The starting design is a 77-residue helical minibinder set against a bacterial protein-serine/threonine phosphatase.

Target: MAIRYEDVTESVMEMFRKVKSQHFQELKNAKIRVLFDLKKRKSGGRIVVGRILKANDLVKHLTKNANAEEGYDFIITLDKKCWDHVTDEDREKILRHELRHVSFDIEADDNPYKLVNHSILDFYEEVEMNQNDPRWRERVATLTEDIYEQEKEARLEKKKKARS

Starting binder: NSDEEKIEAARKFFSPDLFFALMQVMDDDQFNEFKYFADFSPQERRAFLLDMGDEIAQLLGLSEARKQELIRALRGE

Here is the predicted structure of the unmutated complex.
């Protein structure tokens, strides 16, 4: 069976906690699992460099453990090739973008968290924070696609040499 | 059939919670395969669900026991 997901490093978790505490205090009690995705993912024809999933009741039940006694509320996956080839500034932007999807309603009768979509193909707050680099999302997505293409070409070249 | 009709046919094989989990996890390539799930042979369905169950187990960090529980549920067993 192929390995697709792996746990992020402690340094990544430290960055995640920093971003969460600095910008998303309302999410302080949310239990969030963070992973690398080792395979290219496309959704709607576009490469996905970061992604957040909301756990339903089944997923919360299945994920109960010592680290998340009631199970996880969310799961974030990060494209590992993207992550390994971008700056820490870009890494923080990716994490902030995914966390911006989470809305917290303290007055909710049941689960106070929900996922929200972009305000204008992006979040207003992120547009303001990224004014000097307004196309960073497209840039990191393009970089990631190029990395995958380079590796595909390298594998094909190794196969050609092995046959010769 | 339209993609909506194909997905509705596939939906009938799963509980609502399991179907929702599958739809959240699949990328475009997996979705394009899954939309024909109702047309799969029983062997093809079992193989696809084994692969998806393994991937979901990795995503969720499940123990082997929980992973087997998930795979059985996906297969309707």
């Amino acid at each position: 069976m192929a390995i697709r997901y792996e746990d992020v490093t402690e340094s990544v978790m430290e960055m995640f906690r920093k971003v969460k505490s600095q910008h998303f205090q309302e999410l302080k009690n949310a239990k969030i699992r963070v992973l690398f995705d080792l395979k290219k993912r496309k959704s709607g024809g576009r490469i996905v460099v970061g992604r957040i999933l909301k756990a339903n009741d089944l997923v919360k039940h299945l994920t109960k453990n010592a680290n998340a006694e009631e199970g996880y509320d969310f799961i974030i996956t990060l494209d590992k090739k993207c992550w390994d080839h971008v700056t820490d500034e870009d890494r923080e932007k990716i994490l902030r973008h995914e966390l911006r999807h989470v809305s917290f309603d303290i007055e909710a009768d049941d689960n106070p968290y929900k996922l929200v979509n972009h305000s204008i193909l992006d979040f207003y707050e992120e547009v303001e924070m990224n004014q000097n680099d307004p196309r960073w999302r497209e840039r990191v997505a393009t970089l990631t696609e190029d990395i995958y293409e380079q590796e595909k070409e390298a594998r094909l070249e190794k196969k050609k040499k092995a046959r010769s | 059939n339209s993609d909506e009709e194909k997905i509705e046919a596939a939906r009938k094989f799963f509980s609502p919670d399991l179907f929702f989990a599958l739809m959240q996890v699949m990328d475009d390539d997996q979705f394009n395969e899954f939309k024909y799930f109702a047309d799969f042979s029983p062997q093809e369905r079992r193989a696809f669900l084994l692969d998806m169950g393994d991937e979901i187990a990795q995503l969720l960090g499940l123990s082997e026991a929980r992973k087997q529980e998930l795979i059985r549920a996906l297969r309707g067993e």

Binder helix 2 lies along target Arg51 to Leu58, and the following loop and the start of helix 3 meet the target's Arg41 to Gly45 loop. Helix 4 rests against the target's N-terminus and nearby side chains, while helix 5 reaches target Leu62.

All structures and binding effects here are computed, not measured. Each step is compared with the parent, the best design so far. Residues belong to the binder unless marked as the target's.

## Step 1: Glu55Asn and Leu59Phe

Glu55 forms a salt bridge with target Arg4 and touches target Tyr5, while Leu59 sits against target Tyr5 and Ile75. Is the Glu55Asn, Leu59Phe variant better, worse or tied?

Prediction: Far worse. No reliable bound arrangement emerges. Losing the charge pair or crowding the leucine's site could be responsible, but the effects cannot be separated.

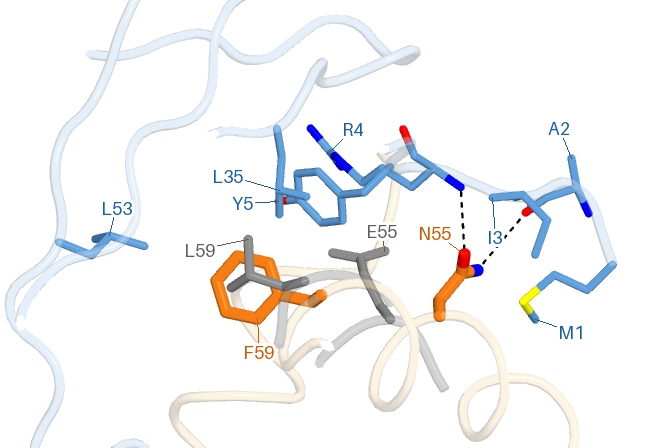
Glu55Asn and Leu59Phe near target Arg4 and Tyr5, with old side chains gray, new ones orange and target residues blue. Throughout, dashed lines are the polar contacts of just the one model drawn; the text goes by what most predictions agree on, which may be fewer bonds.

## Step 2: Asp28Glu and Gln58Phe

Asp28 hydrogen-bonds to the backbone of target Lys42, Gly44 and Gly45, and Gln58 to that of target Ala2, Arg4 and Tyr5. Would Asp28Glu with Gln58Phe give a better binder?

Prediction: No, a far worse one, with no dependable placement on the target. Phenylalanine cannot make glutamine's side-chain hydrogen bonds, and glutamate may be too long for the loop. Either could explain the loss.

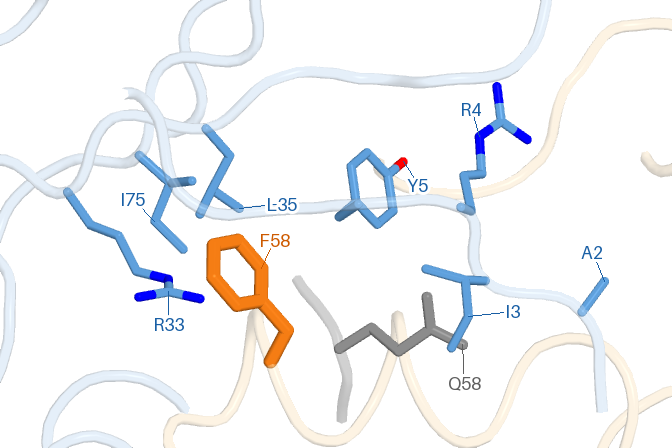
Gln58Phe, overlaid on the parent's pose, near target Ala2, Arg4 and Tyr5.

## Step 3: Lys6Glu and Leu18Ala

Lys6 has no lasting contact with the target, and Leu18 leans on target Leu58. Does Lys6Glu with Leu18Ala strengthen binding?

Prediction: No, binding stays about the same. Glu6 remains uninvolved, Ala18 only grazes target Leu58, and Asp17 loses its packing there. New contacts from Glu69 to target His61 and Leu62, and from Leu70 to target Leu62, may compensate.

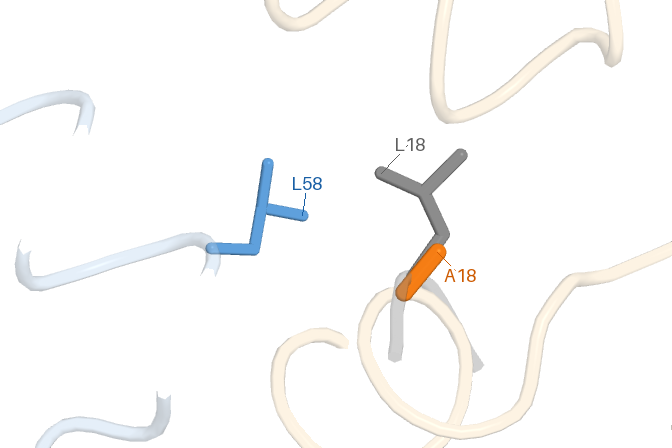
Leu18Ala beside target Leu58.

## Step 4: Arg66Ser

Arg66 lies against target Leu62. If Arg66Ser is introduced, does binding go down?

Prediction: No, it holds steady. Ser66 scarcely reaches target Leu62 and Asn65, and Gln24 loses a hydrogen bond to target Lys54. Added packing of Leu70 against target Leu62 and Leu59 against target Leu53 may offset this.

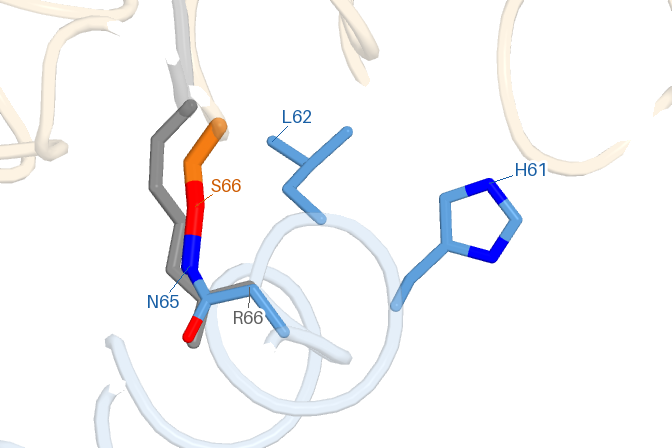
Arg66Ser near target His61, Leu62 and Asn65.

## Step 5: Asp54Phe

Asp54 touches target Met1. What does Asp54Phe do to binding?

Prediction: It leaves binding essentially unchanged. Phe54 meets the same methionine, and a chain end probably offers little shelter for a hydrophobic ring.

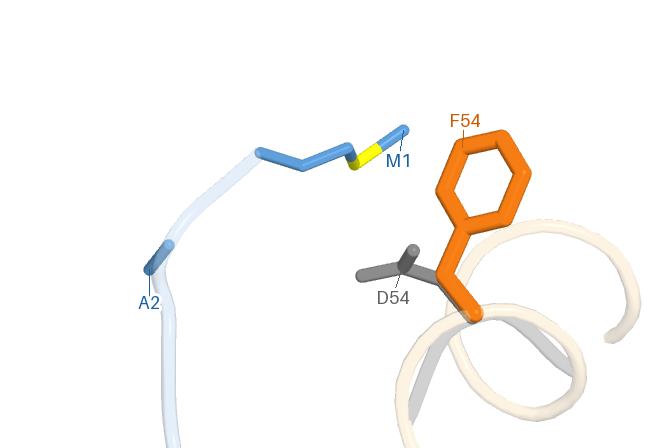
Asp54Phe near target Met1 and Ala2.

## Step 6: Leu18Val

Leu18 rests on target Leu58. Does Leu18Val rate as better, worse or a tie?

Prediction: Better, and this variant becomes the parent. Val18 only brushes target Leu58, and Asp17 loses its packing there, but Leu60 now reaches target Ile75 and Glu69 engages target His61 and Leu62. The benefit may be indirect. The alanine variant gains similar Glu69 contacts and merely ties, so those alone do not explain it.

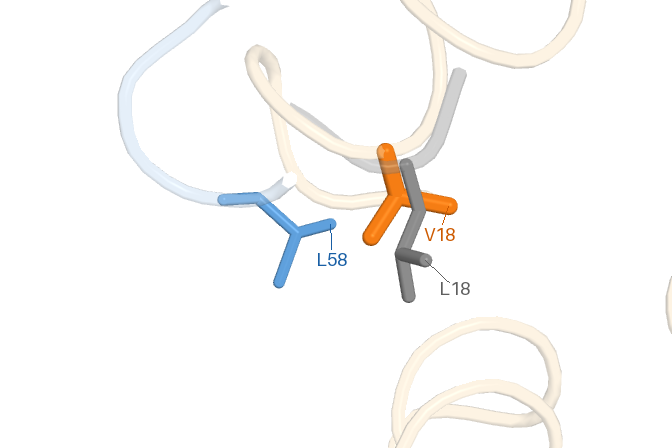
Leu18Val beside target Leu58.

## Step 7: Phe20Asp and Gln24Asp

Phe20 lies against target Asn56. Gln24 touches target Leu53 and hydrogen-bonds to target Arg51 and Lys54. Would Phe20Asp with Gln24Asp improve on the parent?

Prediction: Yes, it gives a better binder, and both substitutions carry forward. Asp20 hardly meets target Asn56, and Asp24 keeps only its backbone hydrogen bond to target Arg51, so direct contacts do not explain the gain. Negative charge may suit the region around target Arg51 and Lys54, though neither substitution can be credited alone.

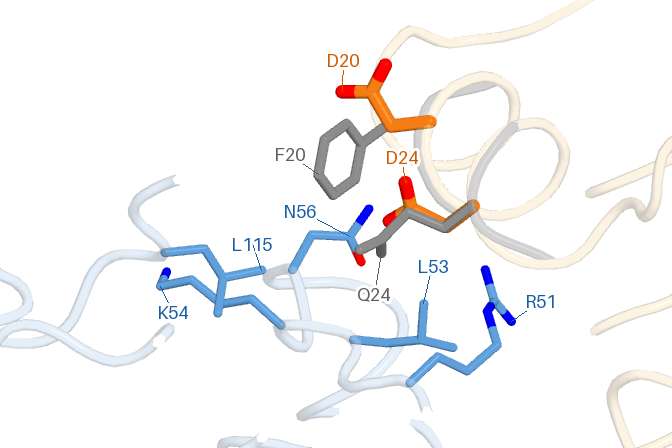
Phe20Asp and Gln24Asp near target Arg51, Leu53, Lys54 and Asn56.

## Step 8: Arg66Ala

In this parent, Arg66 hydrogen-bonds to target His61 as well as touching target Leu62. Does Arg66Ala strengthen binding?

Prediction: No, binding gets weaker. Ala66 just grazes target Asn67, and the binder shifts, separating Asp17 from target Asn56 and Leu60 from target Thr63, although Leu59 gains target Leu53. A long side chain may steady this parent, but the starting design tolerates serine, so the need seems to depend on context.

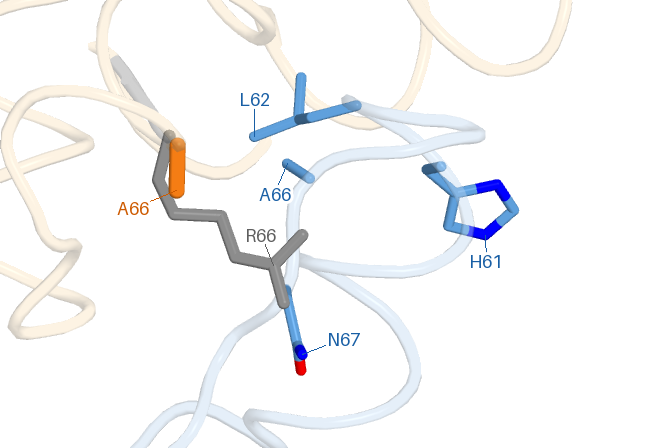
Arg66Ala near target His61, Leu62 and Asn67.

## Step 9: Ala21Leu

Ala21 makes only faint contact with target Asn56 and Val59. Does binding drop with Ala21Leu?

Prediction: No, it goes up, and Leu21 joins the parent. The leucine nestles against target Val59, and Asp17 regains its packing with target Leu58. The larger side chain probably fills a hydrophobic gap that alanine leaves open.

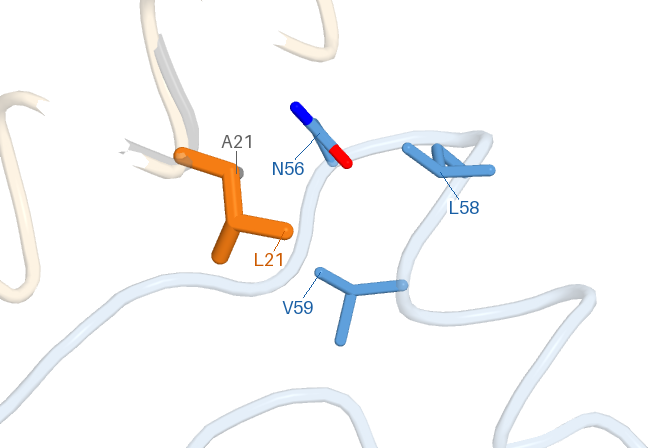
Ala21Leu near target Asn56, Leu58 and Val59.

## Step 10: Leu21Arg and Asp28Gln

Leu21 contacts target Val59, and Asp28 holds the target's Lys42 to Gly45 loop. How does Leu21Arg with Asp28Gln affect binding?

Prediction: It impairs binding severely, leaving no trustworthy bound structure. Arginine brings charge to a hydrophobic contact, while glutamine is longer than aspartate and uncharged. Either or both may be at fault.

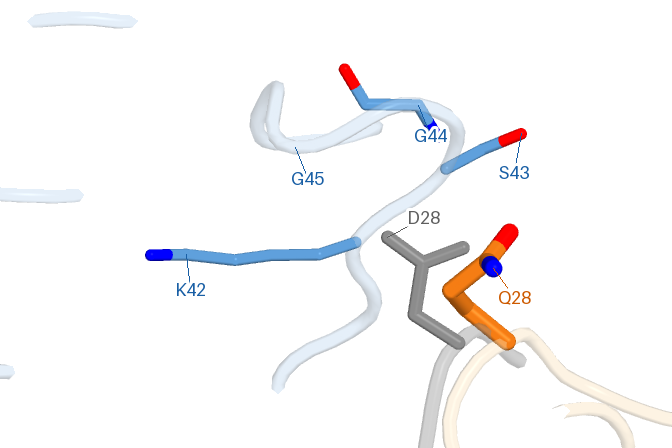
Asp28Gln, overlaid on the parent's pose, beside target Lys42 to Gly45.

## Step 11: Asp24Glu and Met26Leu

Asp24 and Met26 hydrogen-bond through their backbones to target Arg51 and Arg41, respectively. Is Asp24Glu with Met26Leu better, worse or a tie?

Prediction: A tie. Both backbone bonds persist, and Glu24 adds a salt bridge to target Arg51. The cost of stripping water from the charges may cancel its benefit.

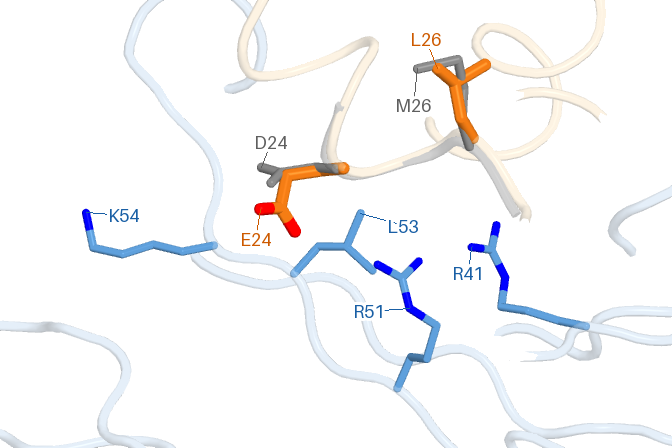
Asp24Glu and Met26Leu near target Arg41 and Arg51.

## Step 12: Asp24Thr

Asp24 engages target Arg51 only through its own backbone. Would Asp24Thr make a better binder?

Prediction: No, an equivalent one. Thr24 keeps that bond and touches target Leu53, while Asp20 gains a hydrogen bond to target Asn56. Negative charge at position 24 therefore seems dispensable.

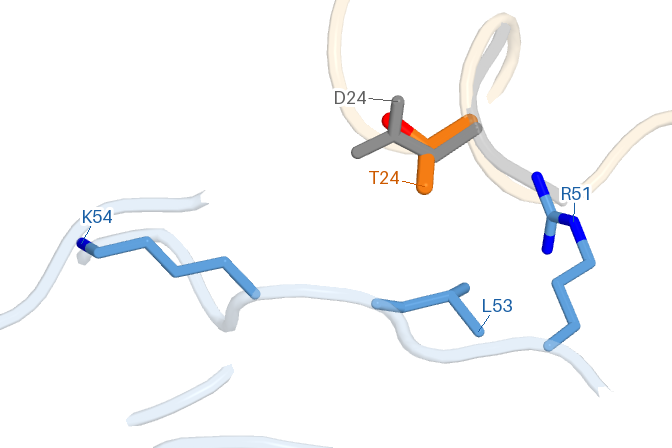
Asp24Thr near target Arg51, Leu53 and Lys54.

## Step 13: Asp20Glu

Asp20 is just within reach of target Asn56. Does Asp20Glu tighten binding?

Prediction: No, binding is much the same. The longer Glu20 hydrogen-bonds to target Asn56, but this may simply replace bonds to water.

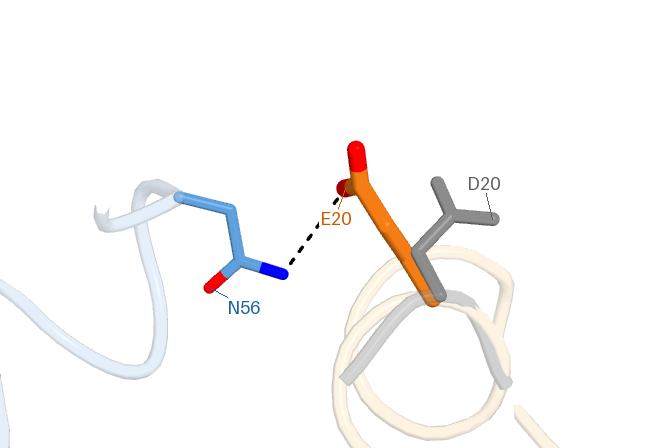
Asp20Glu beside target Asn56.

## Step 14: Asp17Pro

Asp17 touches and hydrogen-bonds to target Asn56 and Leu58, but sits near the like charge of target Asp57. Does Asp17Pro lower binding?

Prediction: No, it stays level. Pro17 retains only the backbone bond to target Asn56. Relief from charge repulsion may balance the lost contacts.

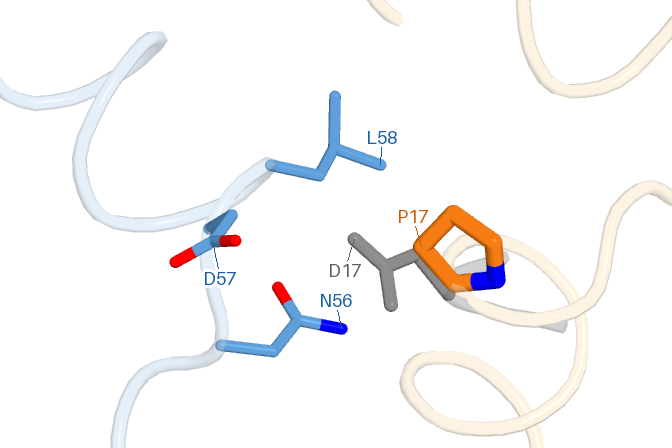
Asp17Pro near target Asn56, Asp57 and Leu58.

## Step 15: Arg66Lys

Arg66 hydrogen-bonds to target His61 and lies along target Leu62. What is the effect of Arg66Lys?

Prediction: Binding is about unchanged. Lys66 keeps the packing but loses the hydrogen bond. Taken with the alanine result, this suggests that reaching target Leu62 matters more in this parent than the bond does.

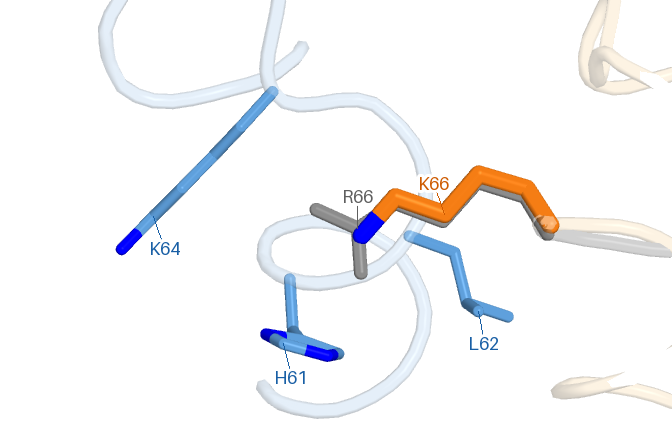
Arg66Lys near target His61, Leu62 and Lys64.

## Step 16: Asp54Glu

Asp54 now only skims target Met1 and Ala2. Does Asp54Glu come out better, worse or tied?

Prediction: Tied. Glu54 makes fuller contact with target Met1, which, as with phenylalanine, appears to add little.

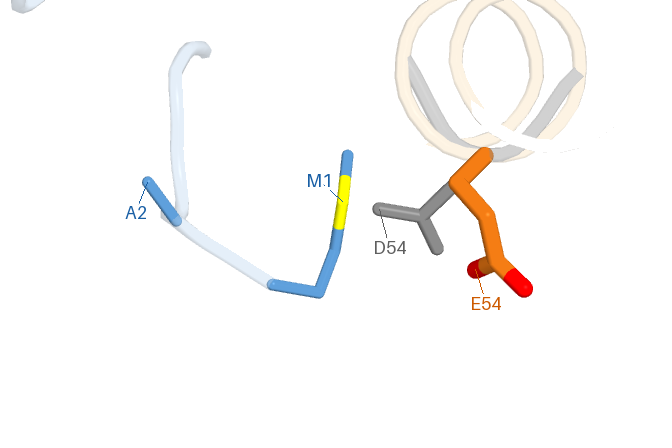
Asp54Glu near target Met1 and Ala2.

## What this target wants

The best design carries Leu18Val, Phe20Asp, Ala21Leu and Gln24Asp. It is predicted to bind far better than the start, with a confidently modelled interface.

Final binder: NSDEEKIEAARKFFSPDVFDLLMDVMDDDQFNEFKYFADFSPQERRAFLLDMGDEIAQLLGLSEARKQELIRALRGE

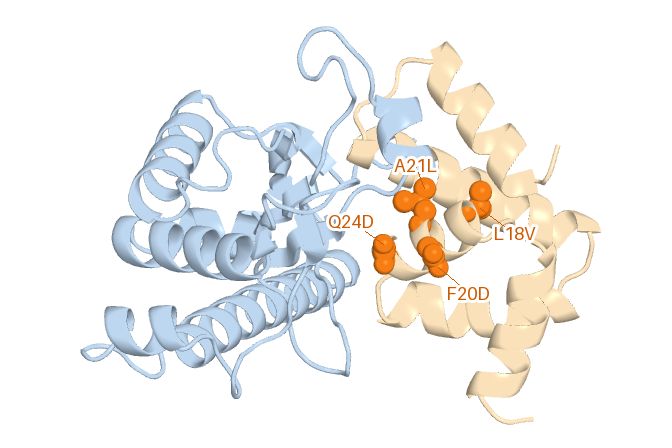
The final complex, with the target pale blue, the binder pale orange and side chains that differ from the start as orange spheres.

The predictions favor keeping Asp28 against the target's glycine-containing loop, Gln58 along its N-terminal backbone, Glu55 paired with target Arg4, and Leu59 against target Tyr5 and Ile75. Every variant that changes the length, bulk or charge of these residues fares far worse, though each carries two substitutions, so individual blame is uncertain.

On helix 2, they favor hydrophobic leucine at 21 against target Val59, valine at 18, and polar side chains at 20 and 24, where the exact identity is flexible. Position 66 suits a long arginine or lysine that reaches target Leu62. Alanine there is best avoided, as, more tentatively, is arginine at 21. Positions 17, 26 and 54 tolerate the substitutions tried, and extra polar contacts from 20 or 24 bring no predicted gain.